The starting design was a 76-residue minibinder modelled against LptC, the periplasmic protein of the LPS export ABC transporter, from Rickettsiales.

Target sequence: MISMIVSVIVNYYNNILESENIFINEGKSTKLFKSKYETSITNPEFFFRDKNNREITFKAKSANKVNYLINLTSILGHIKLNQNTNFDFLADNAVLKMDTKKVFLNGNIKANNNDKFKILSNKILIDYDNYIISSDQAITINYHNMELKAFGFNFNNNNRMLKFTEGVKVKIK

Starting binder: MSPYDIEIYEEDGQLIIRIDEDGKRVIIRIDLDSDPPKVNVDAENASPSMIAIAKGIAQMVGEVYELNPETIESLN

The binder's first strand paired with a target strand, its Tyr4, Ile6 and Ile8 making backbone hydrogen bonds to LptC's Val168, Phe164 and Leu162. Its first helix lay across the target's Phe117, Tyr143, Met146, Val170 and Ile172. All structures and binding effects here were computed, and only experiments could confirm them. Every mutation was made in the binder, and each mutant was compared with the template, the best design up to that point.

The first mutation, Glu10 to Lys, replaced a strand residue that formed a salt bridge with the target's Arg160. The mutant scored far below the template, and no reliable complex emerged. The charge reversal probably turned attraction to that arginine into repulsion.

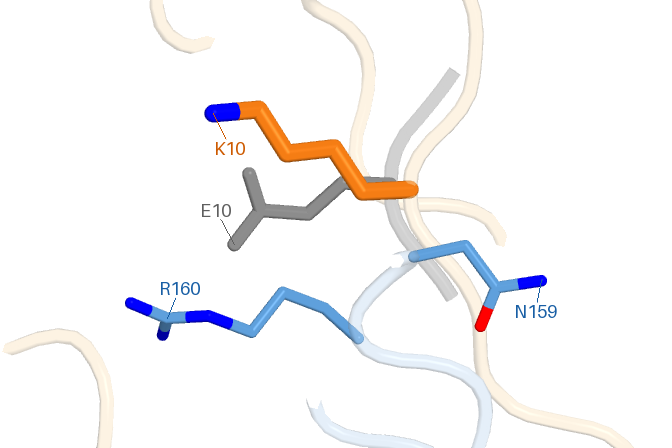
Glu10 to Lys, with the old side chain gray, the new one orange, and the target's Asn159 and Arg160 blue. Only one of the repeated predictions is pictured each time, with dashes for its possible hydrogen bonds; some don't hold up in repeat predictions, and the text doesn't count them.

Ile8 to Leu, Tyr9 to Glu and Glu63 to Asp came together. The strand's Ile8 and Tyr9 had rested on the target's Leu162 and Met161, and the helix's Glu63 on Lys116, Phe117 and Tyr143. Predicted affinity was lower. Leu8 kept its backbone bond but lost its packing, while Glu9 still touched Met161. Asp63 hydrogen-bonded to Tyr143 but gave up the salt bridge to Lys116, perhaps being too short. Either loss could have mattered.

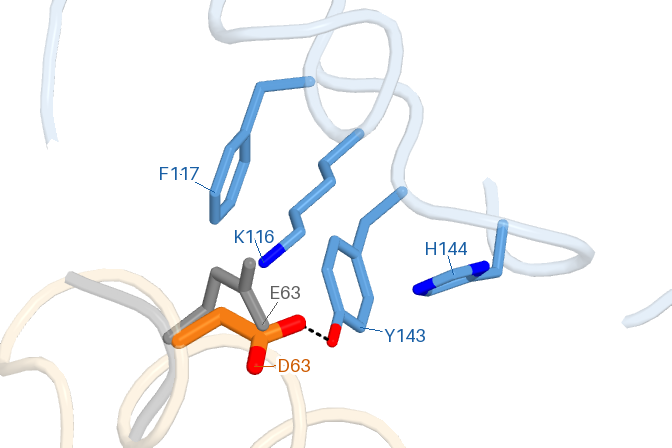
Glu63 to Asp, superposed, beside the target's Lys116, Phe117 and Tyr143.

Another mutant combined Tyr4 to Phe, Ile6 to Met and Glu10 to Lys. Besides their backbone bonds, Ile6 had packed against the target's Phe164 and Val168, and Glu10 had paired with Arg160. The predicted effect was negative. Phe4 gained packing on Val168 and Val170, but Met6 left Val168, and the salt bridges from positions 7 and 10 both vanished. The complex held here, so Lys10 appeared costly without always being prohibitive.

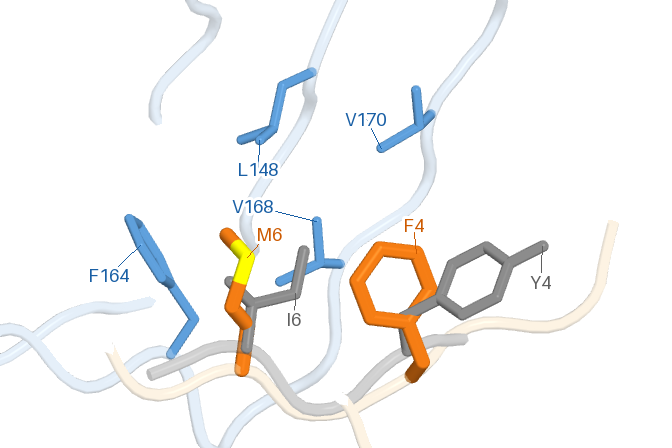
Tyr4 to Phe and Ile6 to Met, near the target's Phe164, Val168 and Val170.

Glu7 to Asp shortened a strand side chain that lay along the target's Lys163 and formed a salt bridge with it. This was predicted to impair binding. Asp7 only grazed Leu162, Lys163 and Phe164, suggesting that the charge was of little use without glutamate's reach.

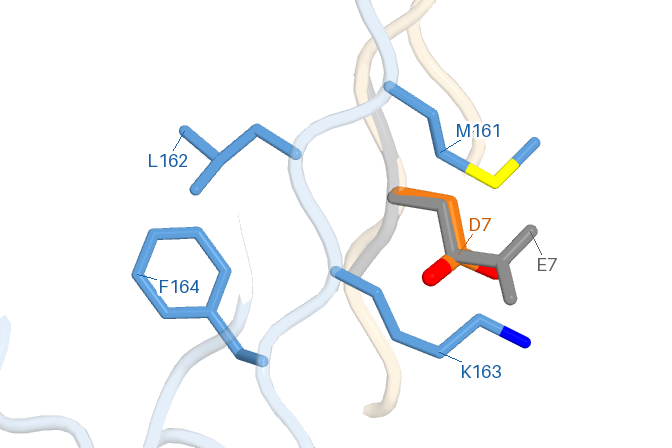
Glu7 to Asp, opposite the target's Leu162, Lys163 and Phe164.

Ile53 to Phe, Met60 to Lys and Glu66 to Leu altered the helix and the loop after it. Ile53 had contacted the target's Val170 and Ile172, Met60 had sat among Phe117, Tyr143 and Met146, and Glu66 had touched Asn82. Predicted affinity fell sharply, leaving the binder's placement uncertain. A charge in Met60's hydrophobic site was a likely culprit, though the other mutations may have contributed.

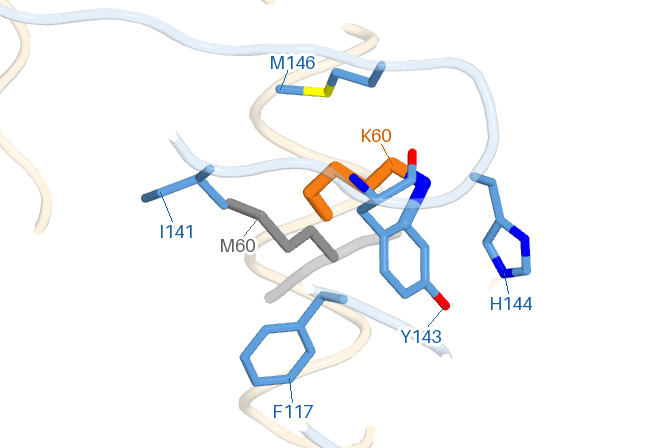
Met60 to Lys, among the target's Phe117, Tyr143 and Met146.

Next came Asp5 to Ser, Ile8 to Asn and Glu63 to Leu. Asp5 had only skimmed the target's Gly167, whereas Ile8 packed against Leu162 and Glu63 paired with Lys116. This mutant scored well below the template and gave no dependable binding mode. Removing both a hydrophobic strand contact and a helix salt bridge may have weakened the two halves of the interface at once.

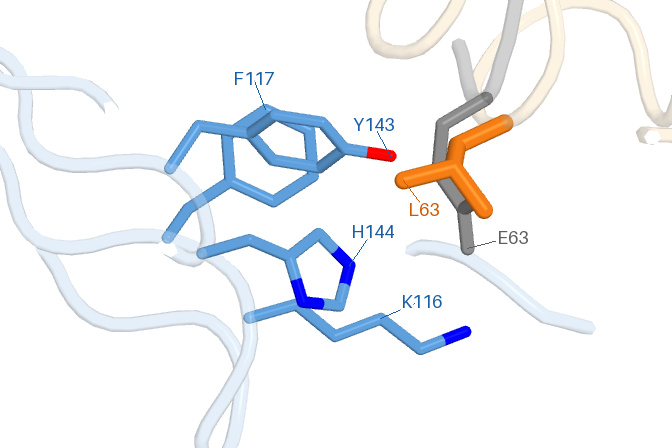
Glu63 to Leu, overlaid on the template's pose, with the target's Lys116, Phe117 and Tyr143.

Ser2 to Pro, Tyr9 to Phe and Gly56 to Ala were tried together. Ser2 had no lasting contact, Tyr9 lay on the target's Met161, and Gly56, in the helix, barely reached Tyr143 and Met146. The combination was predicted to improve binding and became the template. Pro2 stayed clear of the target and Phe9 kept Met161, while Ala56 packed against Met146 and Ile172. The binder's Tyr4 and Ile57 also gained packing on Val168 and Leu148, respectively. Alanine plausibly filled a gap and steadied the helix, but it was never tested alone.

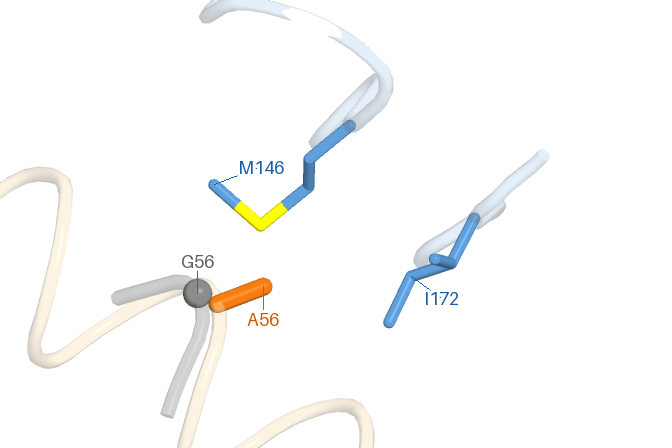
Gly56 to Ala, next to the target's Met146 and Ile172.

Ile6 to Ser, Glu7 to Tyr and Glu66 to Phe followed. Ile6 had nestled against the target's Phe164 and Val168, Glu7 had paired with Lys163, and Glu66 hovered near Asn82, Asn84 and Thr85. The predicted effect was strongly negative, with no trustworthy pose. Losing neighboring hydrophobic and charged contacts may have undermined the strand pairing.

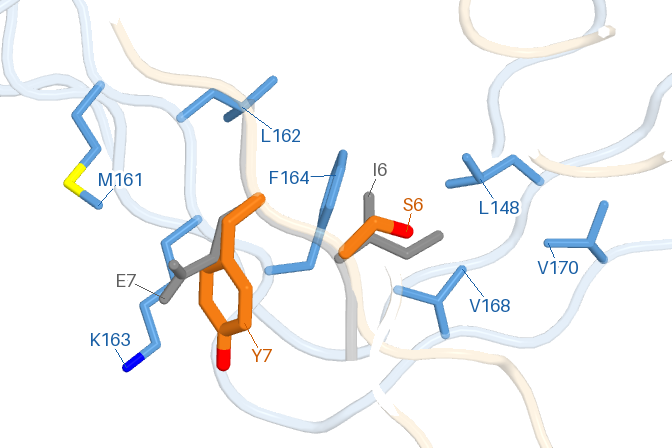
Ile6 to Ser and Glu7 to Tyr, overlaid on the template's pose, with the target's Lys163, Phe164 and Val168.

Val64 to Leu enlarged a helix residue that touched the target's Phe117. The mutation was expected to reduce affinity. Leu64 found no additional partner, and although the binder's Tyr65 gained a hydrogen bond to the Arg160 backbone, Ala56 lost Met146 and Ile57 lost Leu148. In this setting, the extra bulk may have nudged the helix out of place.

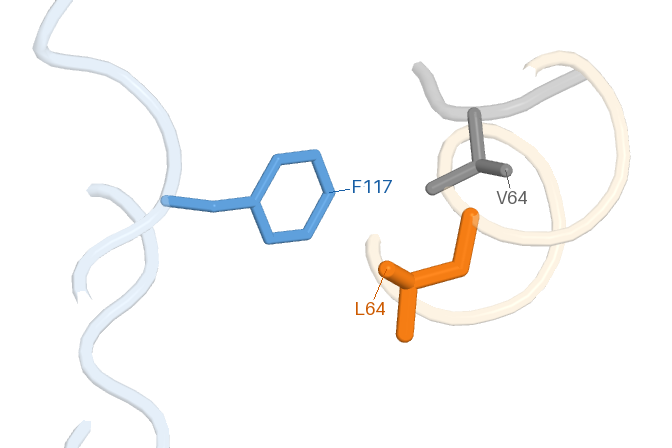
Val64 to Leu, against the target's Phe117.

Pro2 to Lys, Phe9 to Tyr and Met60 to Leu made up another mutant. Pro2 had been free of the target, Phe9 lay on its Met161, and Met60 spanned its Phe117, Tyr143 and Met146. Predicted affinity was much lower, and the binder shifted. Lys2 and Tyr9 behaved like their predecessors, but Leu60 missed Phe117, and the binder's Glu63 lost its packing on Lys116 and Phe117. Branched leucine may have fitted less well than flexible methionine.

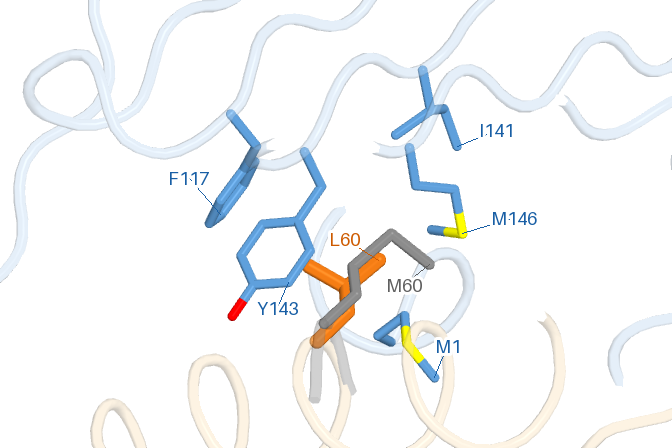
Met60 to Leu, with the target's Phe117, Tyr143 and Met146.

Tyr4 to Ile, Ile57 to Glu and Gln59 to Trp were then combined. Tyr4 had bonded to and packed against the target's Val168, Ile57 had contacted Met146 and Leu148, and Gln59 had made a backbone hydrogen bond to Tyr143. The mutant fell far below the template in score and could not be placed with confidence. A carboxylate facing methionine and leucine seemed especially unfavorable, although its effect was not isolated.

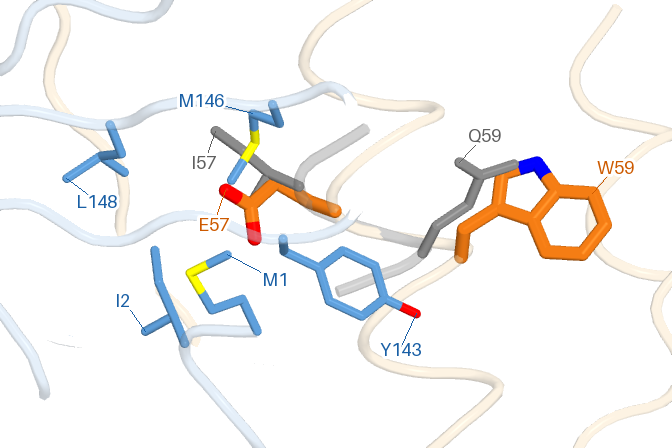
Ile57 to Glu and Gln59 to Trp, near the target's Tyr143, Met146 and Leu148.

Gln59 to Met, on its own, changed the helix residue whose backbone bonded to the target's Tyr143. The predicted effect was negative. That bond survived, but the binder's Tyr4 lost its packing on Val168, and Ile57 its packing on Leu148. The local contacts offered no clear explanation.

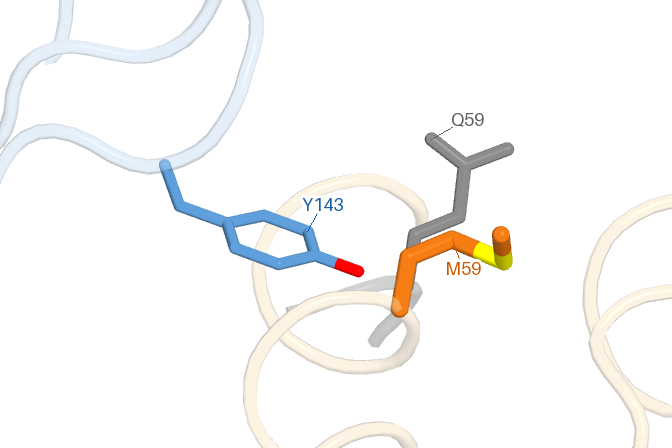
Gln59 to Met, beside the target's Tyr143.

Pro3 to Leu, Tyr65 to Phe and Glu66 to Gly changed residues at the margins. Pro3 had brushed the target's Val168, Tyr65 its Arg160, and Glu66 the region around Asn82. This mutant scored above the template and replaced it. Leu3 packed against Gly167, Val168 and Lys169, and Phe65 against Phe155, Arg160 and Met161, while Gly66 made little contact. The binder's Met1 reached Lys169, its Tyr4 moved from Val168 to pack on Val170, and its Glu63 backbone bonded to Asn82. Broader hydrophobic contact probably helped, though the credit could not be divided.

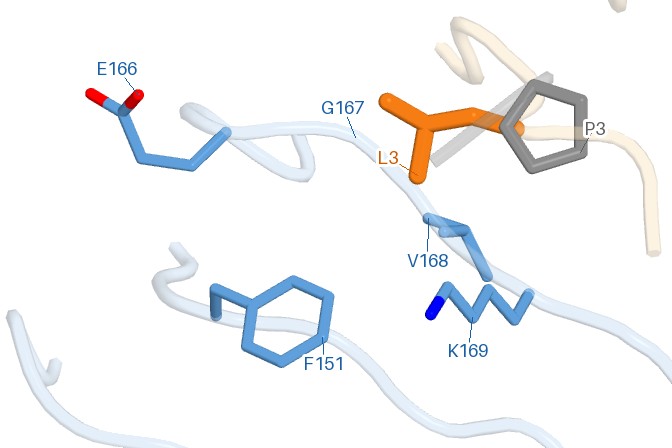
Pro3 to Leu, alongside the target's Gly167, Val168 and Lys169.

Leu67 to Phe altered a loop residue with no persistent target contact. It was predicted to impair binding. Phe67 likewise stayed off the target, yet the binder's Tyr4 lost Val170, Glu63 lost its bond to Asn82, and Phe65 lost Arg160. Any effect was presumably indirect.

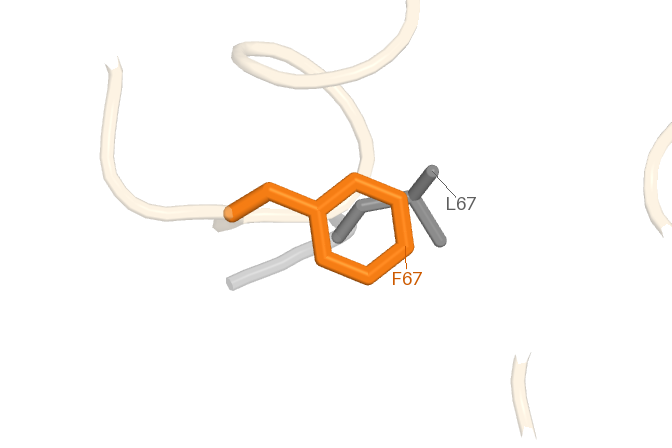
Leu67 to Phe, with no target residue close enough to be drawn.

Tyr4 to Trp, Ile8 to Phe and Met60 to Ile touched both strand and helix. The old side chains had packed, respectively, on the target's Val170, its Leu162, and the site formed by Phe117, Tyr143 and Met146. The mutations were expected to reduce affinity greatly, and no convincing complex formed in the model. All remained hydrophobic, so size and shape were the likely problem.

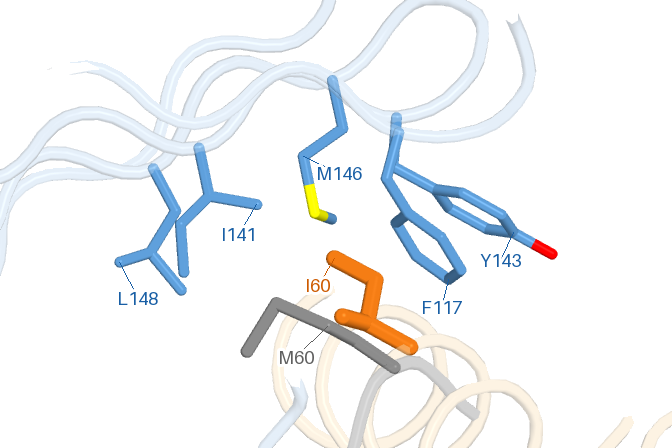
Met60 to Ile, surrounded by the target's Phe117, Tyr143 and Met146.

Glu7 to Val, Glu63 to Phe and Val64 to Gln were introduced together. Glu7 had lain along the target's Lys163, Glu63 had bonded to Asn82, Thr85, Lys116 and Tyr143, and Val64 now touched both Phe117 and Phe155. Predicted affinity dropped. Val7 contacted Met161 instead, Phe63 retained only packing on Tyr143, and Gln64 scarcely met Thr85. The helix had apparently lost both polar anchoring and hydrophobic fit.

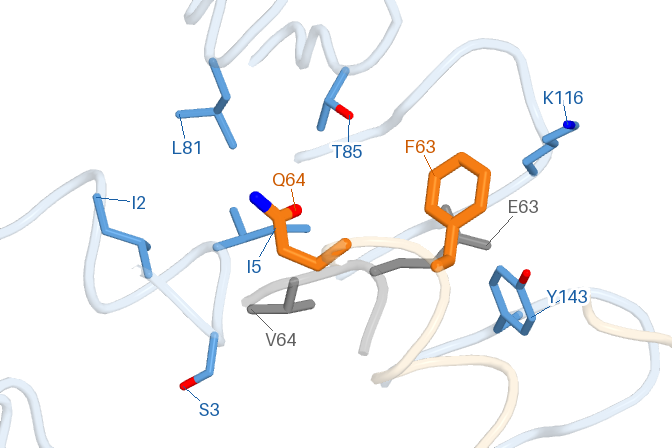
Glu63 to Phe and Val64 to Gln, near the target's Thr85, Lys116 and Tyr143.

Val64 to Leu was tried again, in a template where the valine packed against the target's Phe117 and Phe155 and its backbone bonded to Asn82. This time the predicted effect was positive, and the mutation was kept. Leu64 preserved those contacts and also reached Phe87. The intervening mutations, perhaps those at neighboring positions 65 and 66, had probably seated the helix so that the longer side chain could enter this aromatic cluster.

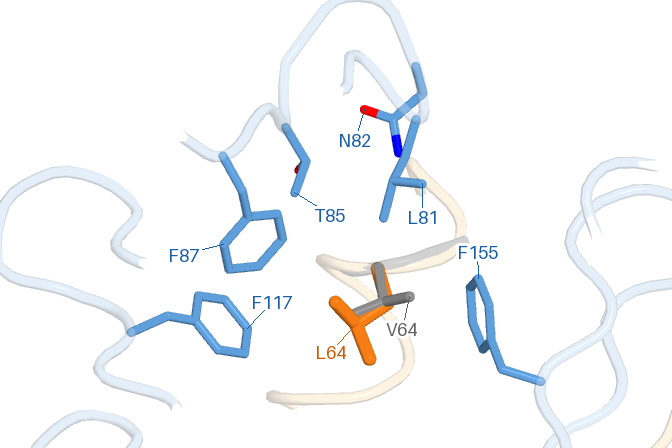
Val64 to Leu, among the target's Phe87, Phe117 and Phe155.

Tyr4 to Trp, Glu7 to Ala and Glu63 to Arg replaced residues touching the target's Val170, its Lys163, and the Lys116 and Tyr143 patch, respectively. The mutant scored below the template. Trp4 kept only its backbone bond, and Ala7 lost Lys163. Arg63 found a salt bridge to the target's Asp115 in place of Lys116, but the binder's Ala56 and Gln59 lost packing on Met146 and Tyr143. The new ion pair seemingly could not offset these losses.

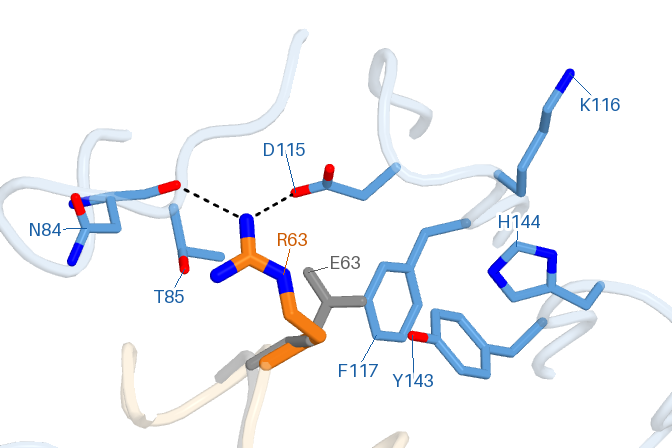
Glu63 to Arg, with the target's Asp115, Lys116, Phe117 and Tyr143.

The best design overall carried Ser2 to Pro, Pro3 to Leu, Tyr9 to Phe, Gly56 to Ala, Val64 to Leu, Tyr65 to Phe and Glu66 to Gly. It scored far above the starting design, with a confidently predicted interface.

Final binder: MPLYDIEIFEEDGQLIIRIDEDGKRVIIRIDLDSDPPKVNVDAENASPSMIAIAKAIAQMVGELFGLNPETIESLN

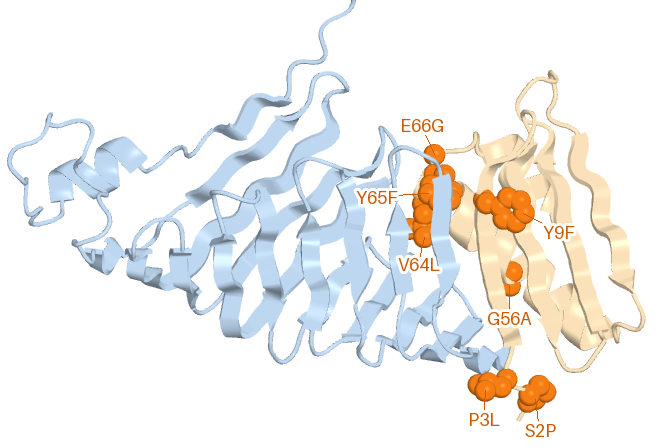
The final complex, with the target pale blue, the binder pale orange, and side chains that differ from the start as orange spheres.

The predictions favored a binder strand paired with LptC through positions 4, 6 and 8, with an aromatic residue at 4 and isoleucines covering the target's Phe164, Val168 and Leu162. Glutamates at 7, 10 and 63 suited the target's Lys163, Arg160 and Lys116. On the helix, they favored a hydrophobic face of Ile53, a small Ala56, Ile57 and a flexible Met60 over the target's Val170, Ile172, Met146, Tyr143 and Phe117. Leu3 and Phe65 extended the edges, and Leu64 reached the target's phenylalanine cluster, but helped only in the later template. The things to avoid, judged largely from combined mutations, were shortening or reversing the acidic side chains, putting polar or charged groups on the hydrophobic face, and assuming that a bulkier or differently branched hydrophobe would fit as well.